The target is a DUF1877 family protein from Cellulosimicrobium, or possibly one domain of it: MGILTDYFAAPDDTRAATAAALGPDSPDPLTSQPAFATVELKGIDPFVVAGTLTSLLTDRPYAEVTADARHGSLVATAGDEGPWVVSVTDTLVGALAGATPAALDEVAVRWAATEELEGSDPADLADALHRLSALCARADDAGHRLYCWTSL

The starting binder is a nanobody: EVQLVESGGGVVQPGGSLRLSCAASGFPFGSYLMSWVRQAPGKGPEWVSYIFPVEAMKRYADSVKGRFTISRDNSKNTLYLQMNSLRPEDTALYYCAKPKERGGEYYFDLSSQGTLVTVSS

The predicted pose of the binder on its target:
């Protein structure tokens, strides 16, 4: 069974929390536009998978990058069984925003080789990283932070 | 090496309760989504419940919802399944699993021995 892991930018935890029930790509009822800039992914969890990515991008130990209080911290739940919103570290946002396309392609190969992503196509992961990098660059420009909406 | 050791199974009457435990080692348990999976005689594996690294982030199969409670203690590297109001159809070998992601799907790696739950009058 696949797990939806949609990454989105929001100004703060309070605004991010409003995405829990309907998802970050759902239309804002006031403007009819998507409520948040979003990258829809599948199986790219905001815990071990995002932590490993942060370690690979920064060349810092996994334990160090995942000790950040924002790493995988619960921001909101829509109900007993989700959906949920968790926070993403500013370290990962900065690393993705600052990476060159060549660096992202190289990291995608290494990321695909991890146990957690066994069987994943490096080209698909490279596409995900390029989309996440664009989202993170946009978040940095706006002074926003990153979050992951998780649903089953 | 990843090791998952289940315990707490046994024979109970319908309506009874059991609490299963899974001791985990060899990986950073607190970072992983964990699941209970069961396999009844002559049938394929069935997801019972799963829980994310955050205790509040959990879900159940419809067949056990309201009767079973999954929980975890990340400081003890232990996963739990509290099973109440047991029924004969809950009879199965129960496995603790660390799912693996392949091609956007999660799959079970059922390499442990499991713990047997038998519900009969």
């Amino acid at each position: 069974m696949g797990i939806l892991t949609d990454y989105f930018a929001a100004p703060d935890d309070t605004r991010a929390a409003t995405a829990a029930a309907l998802g970050p790509d759902s239309p804002d009822p006031l403007t009819s536009q998507p409520a948040f800039a979003t990258v829809e992914l599948k199986g790219i969890d905001p815990f071990v998978v995002a932590g490993t990515l942060t370690s690979l991008l920064t060349d810092r130990p996994y334990a160090e990058v995942t000790a950040d209080a924002r790493h995988g911290s619960l921001v909101a739940t829509a109900g007993d069984e989700g959906p949920w919103v968790v926070s993403v570290t500013d370290t990962l946002v900065g690393a993705l925003a600052g990476a060159t396309p060549a660096a992202l392609d190289e990291v995608a190969v290494r990321w695909a080789a991890t146990e957690e992503l066994e069987g994943s196509d490096p080209a698909d992961l490279a596409d995900a990283l390029h989309r996440l990098s664009a989202l993170c660059a946009r978040a940095d420009d706006a002074g926003h932070r990153l979050y992951c909406w998780t649903s089953l | 090496e990843v090791q998952l050791v289940e315990s707490g199974g046994g024979v109970v009457q319908p309506g009874g309760s059991l609490r299963l435990s899974c001791a985990a080692s060899g990986f950073p348990f607190g970072s992983y989504l964990m699941s209970w999976v069961r396999q009844a005689p002559g049938k394929g594996p069935e997801w019972v419940s799963y829980i994310f690294p955050v205790e509040a982030m959990k879900r159940y199969a419809d067949s056990v919802k309201g009767r079973f409670t999954i929980s975890r203690d990340n400081s003890k590297n232990t996963l739990y399944l509290q099973m109440n109001s047991l029924r004969p159809e809950d009879t199965a070998l129960y496995y603790c699993a660390k799912p693996k992601e392949r091609g956007g799907e999660y799959y079970f790696d059922l390499s442990s021995q499991g713990t047997l739950v038998t519900v009969s009058s």

The target's site has a hydrophobic patch around F47, L74, W84 and V86. It also takes in both chain ends (M1 to I3, and L152), the helical residues V48 and Y62, and several acids, including D45, E81, E115 and E118. Numbering is sequential along each chain and follows no antibody scheme. All structures and all effects of swaps are inferred from computational predictions, not measured.

With the starting nanobody as our working design, would you rate Y50D/V54W as positive, negative or null for affinity? Strongly negative, by prediction. Binder Y50 rests against target L152, and binder V54 against target F47 and L74, but the variant cannot be placed reliably. An acid may be unwelcome on this nonpolar surface, or tryptophan may be too bulky. We keep neither swap.

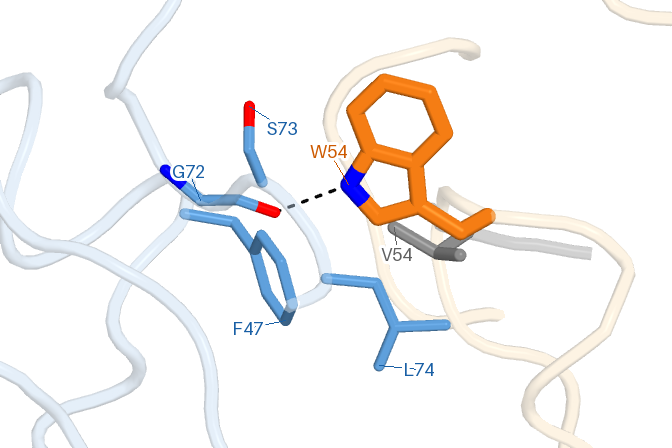
V54W near target F47 and L74, with the old side chain gray, the new one orange and target residues blue. Only one of the repeated predictions is pictured each time, with dashes for its possible hydrogen bonds; only those that persist from model to model count as bonds in the text.

How would you summarise the consequence of E105D/Y106T? Enhanced binding is predicted, and both swaps enter the working design. Binder E105 hydrogen-bonds to the backbone of target M1 and G2, which the shorter aspartate hardly reaches. Threonine at 106 preserves the tyrosine's backbone hydrogen bond with target M1 and its contact with I3. Smaller residues may fit this chain end more comfortably, though the contacts do not explain the gain.

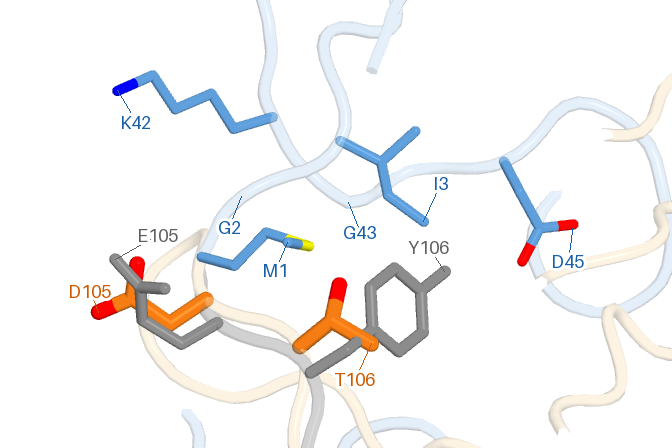
E105D/Y106T beside target M1, G2 and I3.

If S31N were the only difference from the working design, would binding remain the same? Yes, it is expected to stay about the same. Both side chains hydrogen-bond to target Y62. Asparagine gives up serine's contacts with target V48 and leans on Y62 instead, perhaps an even exchange. Serine stays.

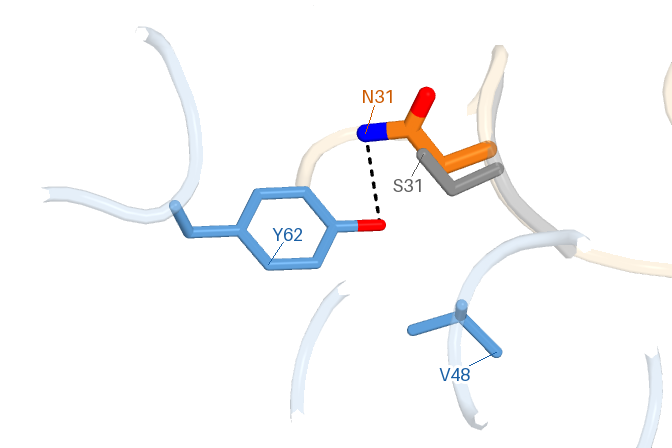
S31N with target V48 and Y62.

Compared with the working design, does P53A/R102G bind better? No, predicted binding declines sharply, and we drop the pair. Binder P53 lies against target F47 and binder R102 against target G119, whereas the variant has no dependable placement. Both swaps remove contact surface and could loosen their loops, so either may be responsible.

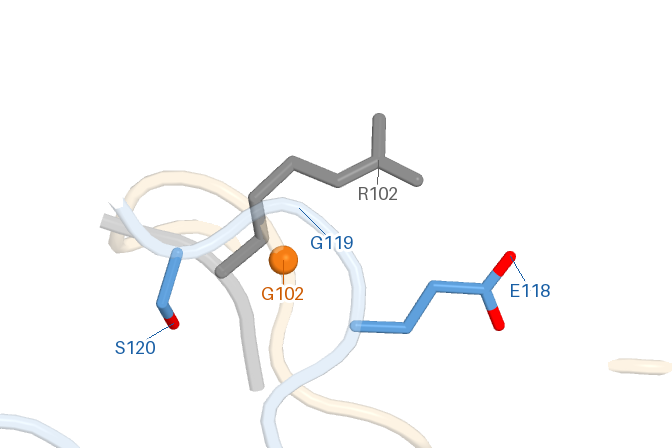
R102G beside target E118, G119 and S120.

Is S31I/M57K an improvement? No, it is modelled as a large step backward, again with no trustworthy bound arrangement. Isoleucine cannot supply serine's hydrogen bond to target Y62. Lysine brings a charge to where binder M57 nestles among target F47, L74, W84, V86 and T150. Burying charge is usually costly, but this trial cannot divide the blame, and both swaps go.

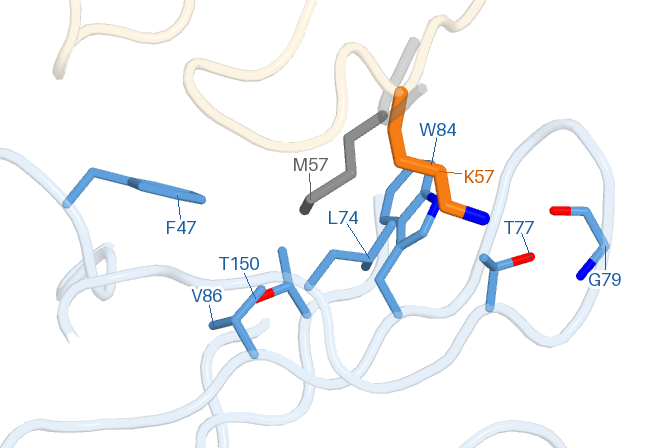
M57K, laid onto the earlier design's pose, among target F47, L74, W84 and V86.

Is E101Y positive, negative or null for affinity? Positive, the prediction says, and we adopt it. Binder E101 touches target G43 but sits close to another negative charge, target D45. Tyrosine hydrogen-bonds to D45 and lies against target G43, D45 and V49. It retains a backbone hydrogen bond with target E116 and adds one to S120. Replacing repulsion with a hydrogen bond plausibly outweighs two lost contacts, binder Y32 with target E116 and binder M57 with target T150.

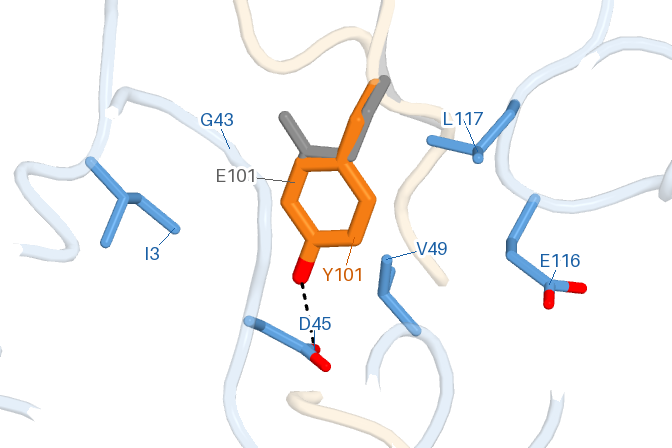
E101Y with target G43, D45, V49 and E116.

What, in brief, does S31D/T106S do to binding? Reduced binding is predicted, so the working design stands. Aspartate keeps serine's contacts with target V48 and Y62, although it adds charge near an acidic site. Serine at 106 gains a hydrogen bond to the target M1 backbone but loses threonine's contact with I3. The charge or the missing methyl group could be the cost, even though binder Y32 and Y101 pick up contacts with target E116 and I3, respectively.

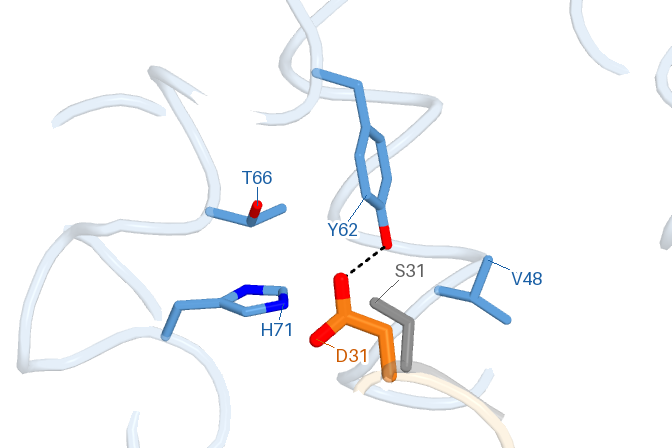
S31D near target V48 and Y62.

With P28L/R59F as the only difference, would binding remain the same? No, it is predicted to increase, and both swaps carry forward. Leucine, like proline, meets target Y62. Phenylalanine keeps arginine's contacts with target E81 and L152, minus a hydrogen bond to the L152 backbone, while binder M57 regains target T150. A better nonpolar fit at either position is possible, and this trial alone cannot say which.

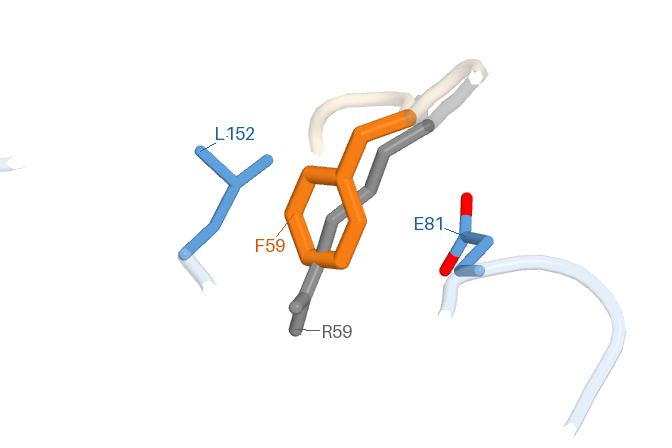
R59F beside target E81 and L152.

Can you tell whether L28T/K98R improves on the working design? It does not: computed binding declines, and we leave both behind. Threonine only grazes target Y62, where leucine makes fuller contact, while arginine preserves lysine's salt bridge with target E115. The visible loss is at binder position 28, but the bulkier arginine may also matter.

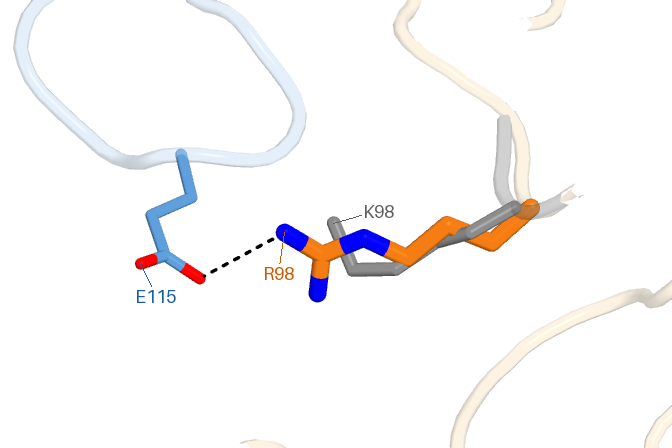
K98R with target E115.

Is the reversal F59R an improvement? No, it is predicted to be on par, so phenylalanine stays. Either side chain lies along target E81 and L152. Since undoing this swap changes so little, we can infer that P28L probably supplies most of that pair's earlier gain.

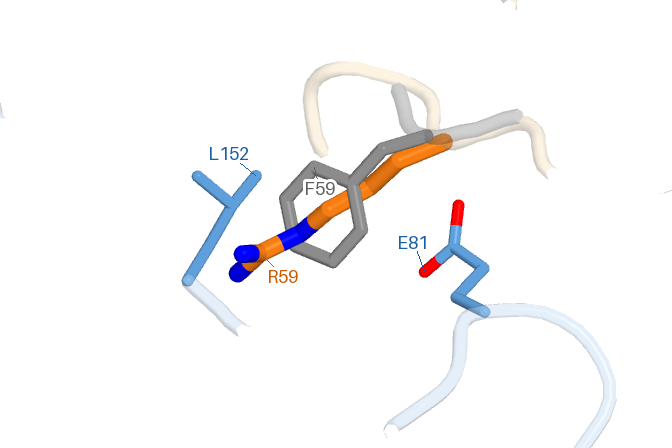
F59R beside target E81 and L152.

How would you rate F52W for affinity: positive, negative or null? Positive in the prediction, and it joins the working design. Binder F52 sits against target I3, F47, W84 and T150. Tryptophan keeps these partners and reaches target D45 and P46 too. The larger ring system seems to fill this space better, although binder M57 loses touch with target T150.

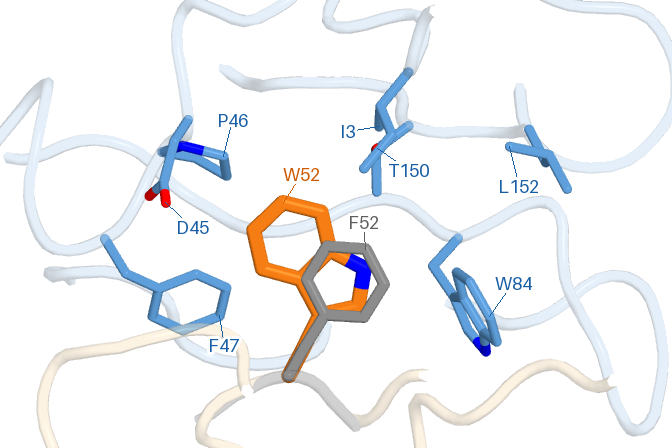
F52W among target I3, D45, P46, F47, W84 and T150.

How would you sum up the effect of K58W? Reduced binding is expected, so lysine stays. Binder K58 only skims target D80, E81 and W84. Tryptophan settles against the two acids, but binder W52 loses its contact with target W84. A bulky ring may suit this acidic loop less than a positive charge does, and may disturb the neighbouring aromatic fit.

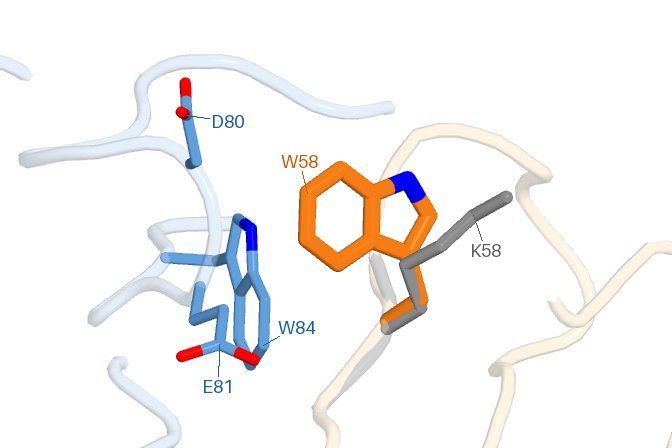
K58W near target D80, E81 and W84.

If F59K were the only change, would binding hold steady? Yes, modelled binding is about the same, and we retain phenylalanine. Lysine keeps the contacts with target E81 and L152 and adds a salt bridge to E81, while binder Y50 gains contact with target W84. The bridge may only repay the cost of drawing its charges away from water.

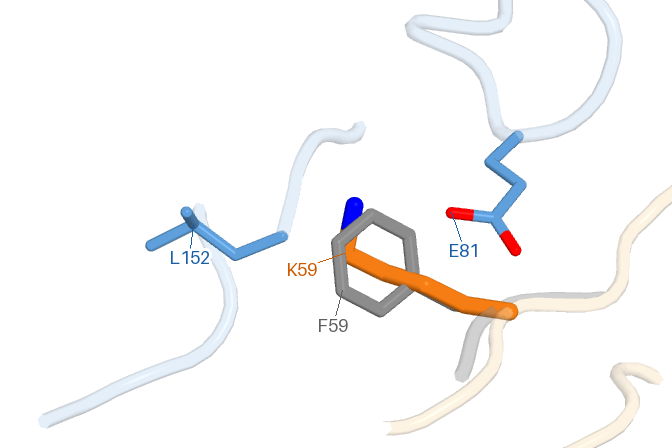
F59K with target E81 and L152.

Set against the working design, does Y32G improve binding? No, predicted binding declines, and tyrosine stays. Binder Y32 covers target V48, which glycine scarcely meets. Binder W52 also loses target P46, and binder T106 loses target I3. New polar links from binder K98, K100 and R102 to target E116, E115 and E118, respectively, apparently fail to replace that nonpolar contact.

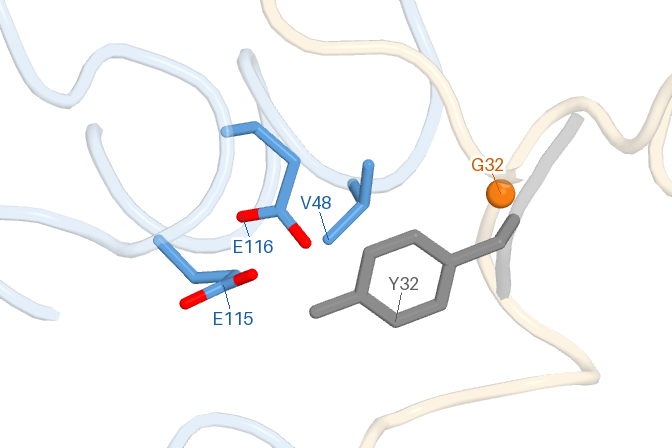
Y32G near target V48, E115 and E116.

Is P53V/V54I an improvement over the working design? No, it is computed to be a step backward, and neither swap is kept. Both positions still meet target F47, and 54 still meets target L74, but binder S31 loses its backbone hydrogen bond with target V48. Added bulk or the loss of proline's rigidity may shift how the binder sits.

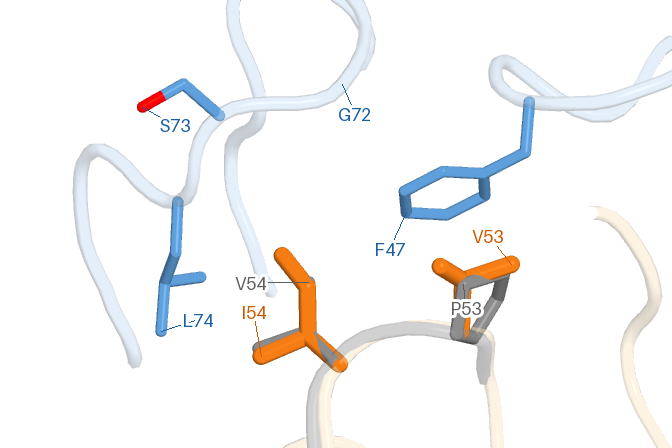
P53V/V54I beside target F47 and L74.

The best design overall carries P28L/F52W/R59F/E101Y/E105D/Y106T. Its interface is modelled with confidence, and its predicted binding is far better than that of the starting nanobody.

Its sequence is: EVQLVESGGGVVQPGGSLRLSCAASGFLFGSYLMSWVRQAPGKGPEWVSYIWPVEAMKFYADSVKGRFTISRDNSKNTLYLQMNSLRPEDTALYYCAKPKYRGGDTYFDLSSQGTLVTVSS

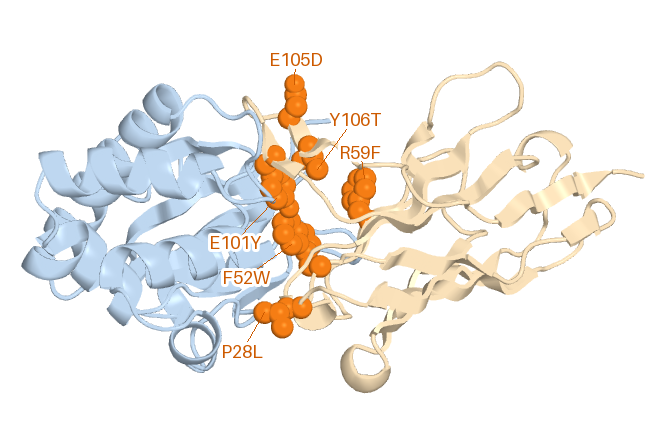
The whole final complex, with the target pale blue, the binder pale orange and side chains that differ from the start as orange spheres.

So what does this target want from a binder? The predictions favor a hydrophobic centre around target F47, built from binder W52, P53, V54 and M57. They prefer tyrosine to an acid at binder 101, facing target D45. Along target V48 and Y62, they favor binder Y32, probably leucine at 28, and a small neutral hydrogen-bonding residue at 31. At the target's N-terminus they favor the binder pair D105 and T106.

Binder K65, K98 and K100 form salt bridges with target E81, E115 and E118, though no trial isolates their worth, and binder position 59 accepts phenylalanine, arginine or lysine. The predictions disfavor glycine at binder 32 and tryptophan at 58. Less certainly, because the swaps come in pairs, they warn against charge at 31, 50 or 57, replacing P53, or enlarging V54.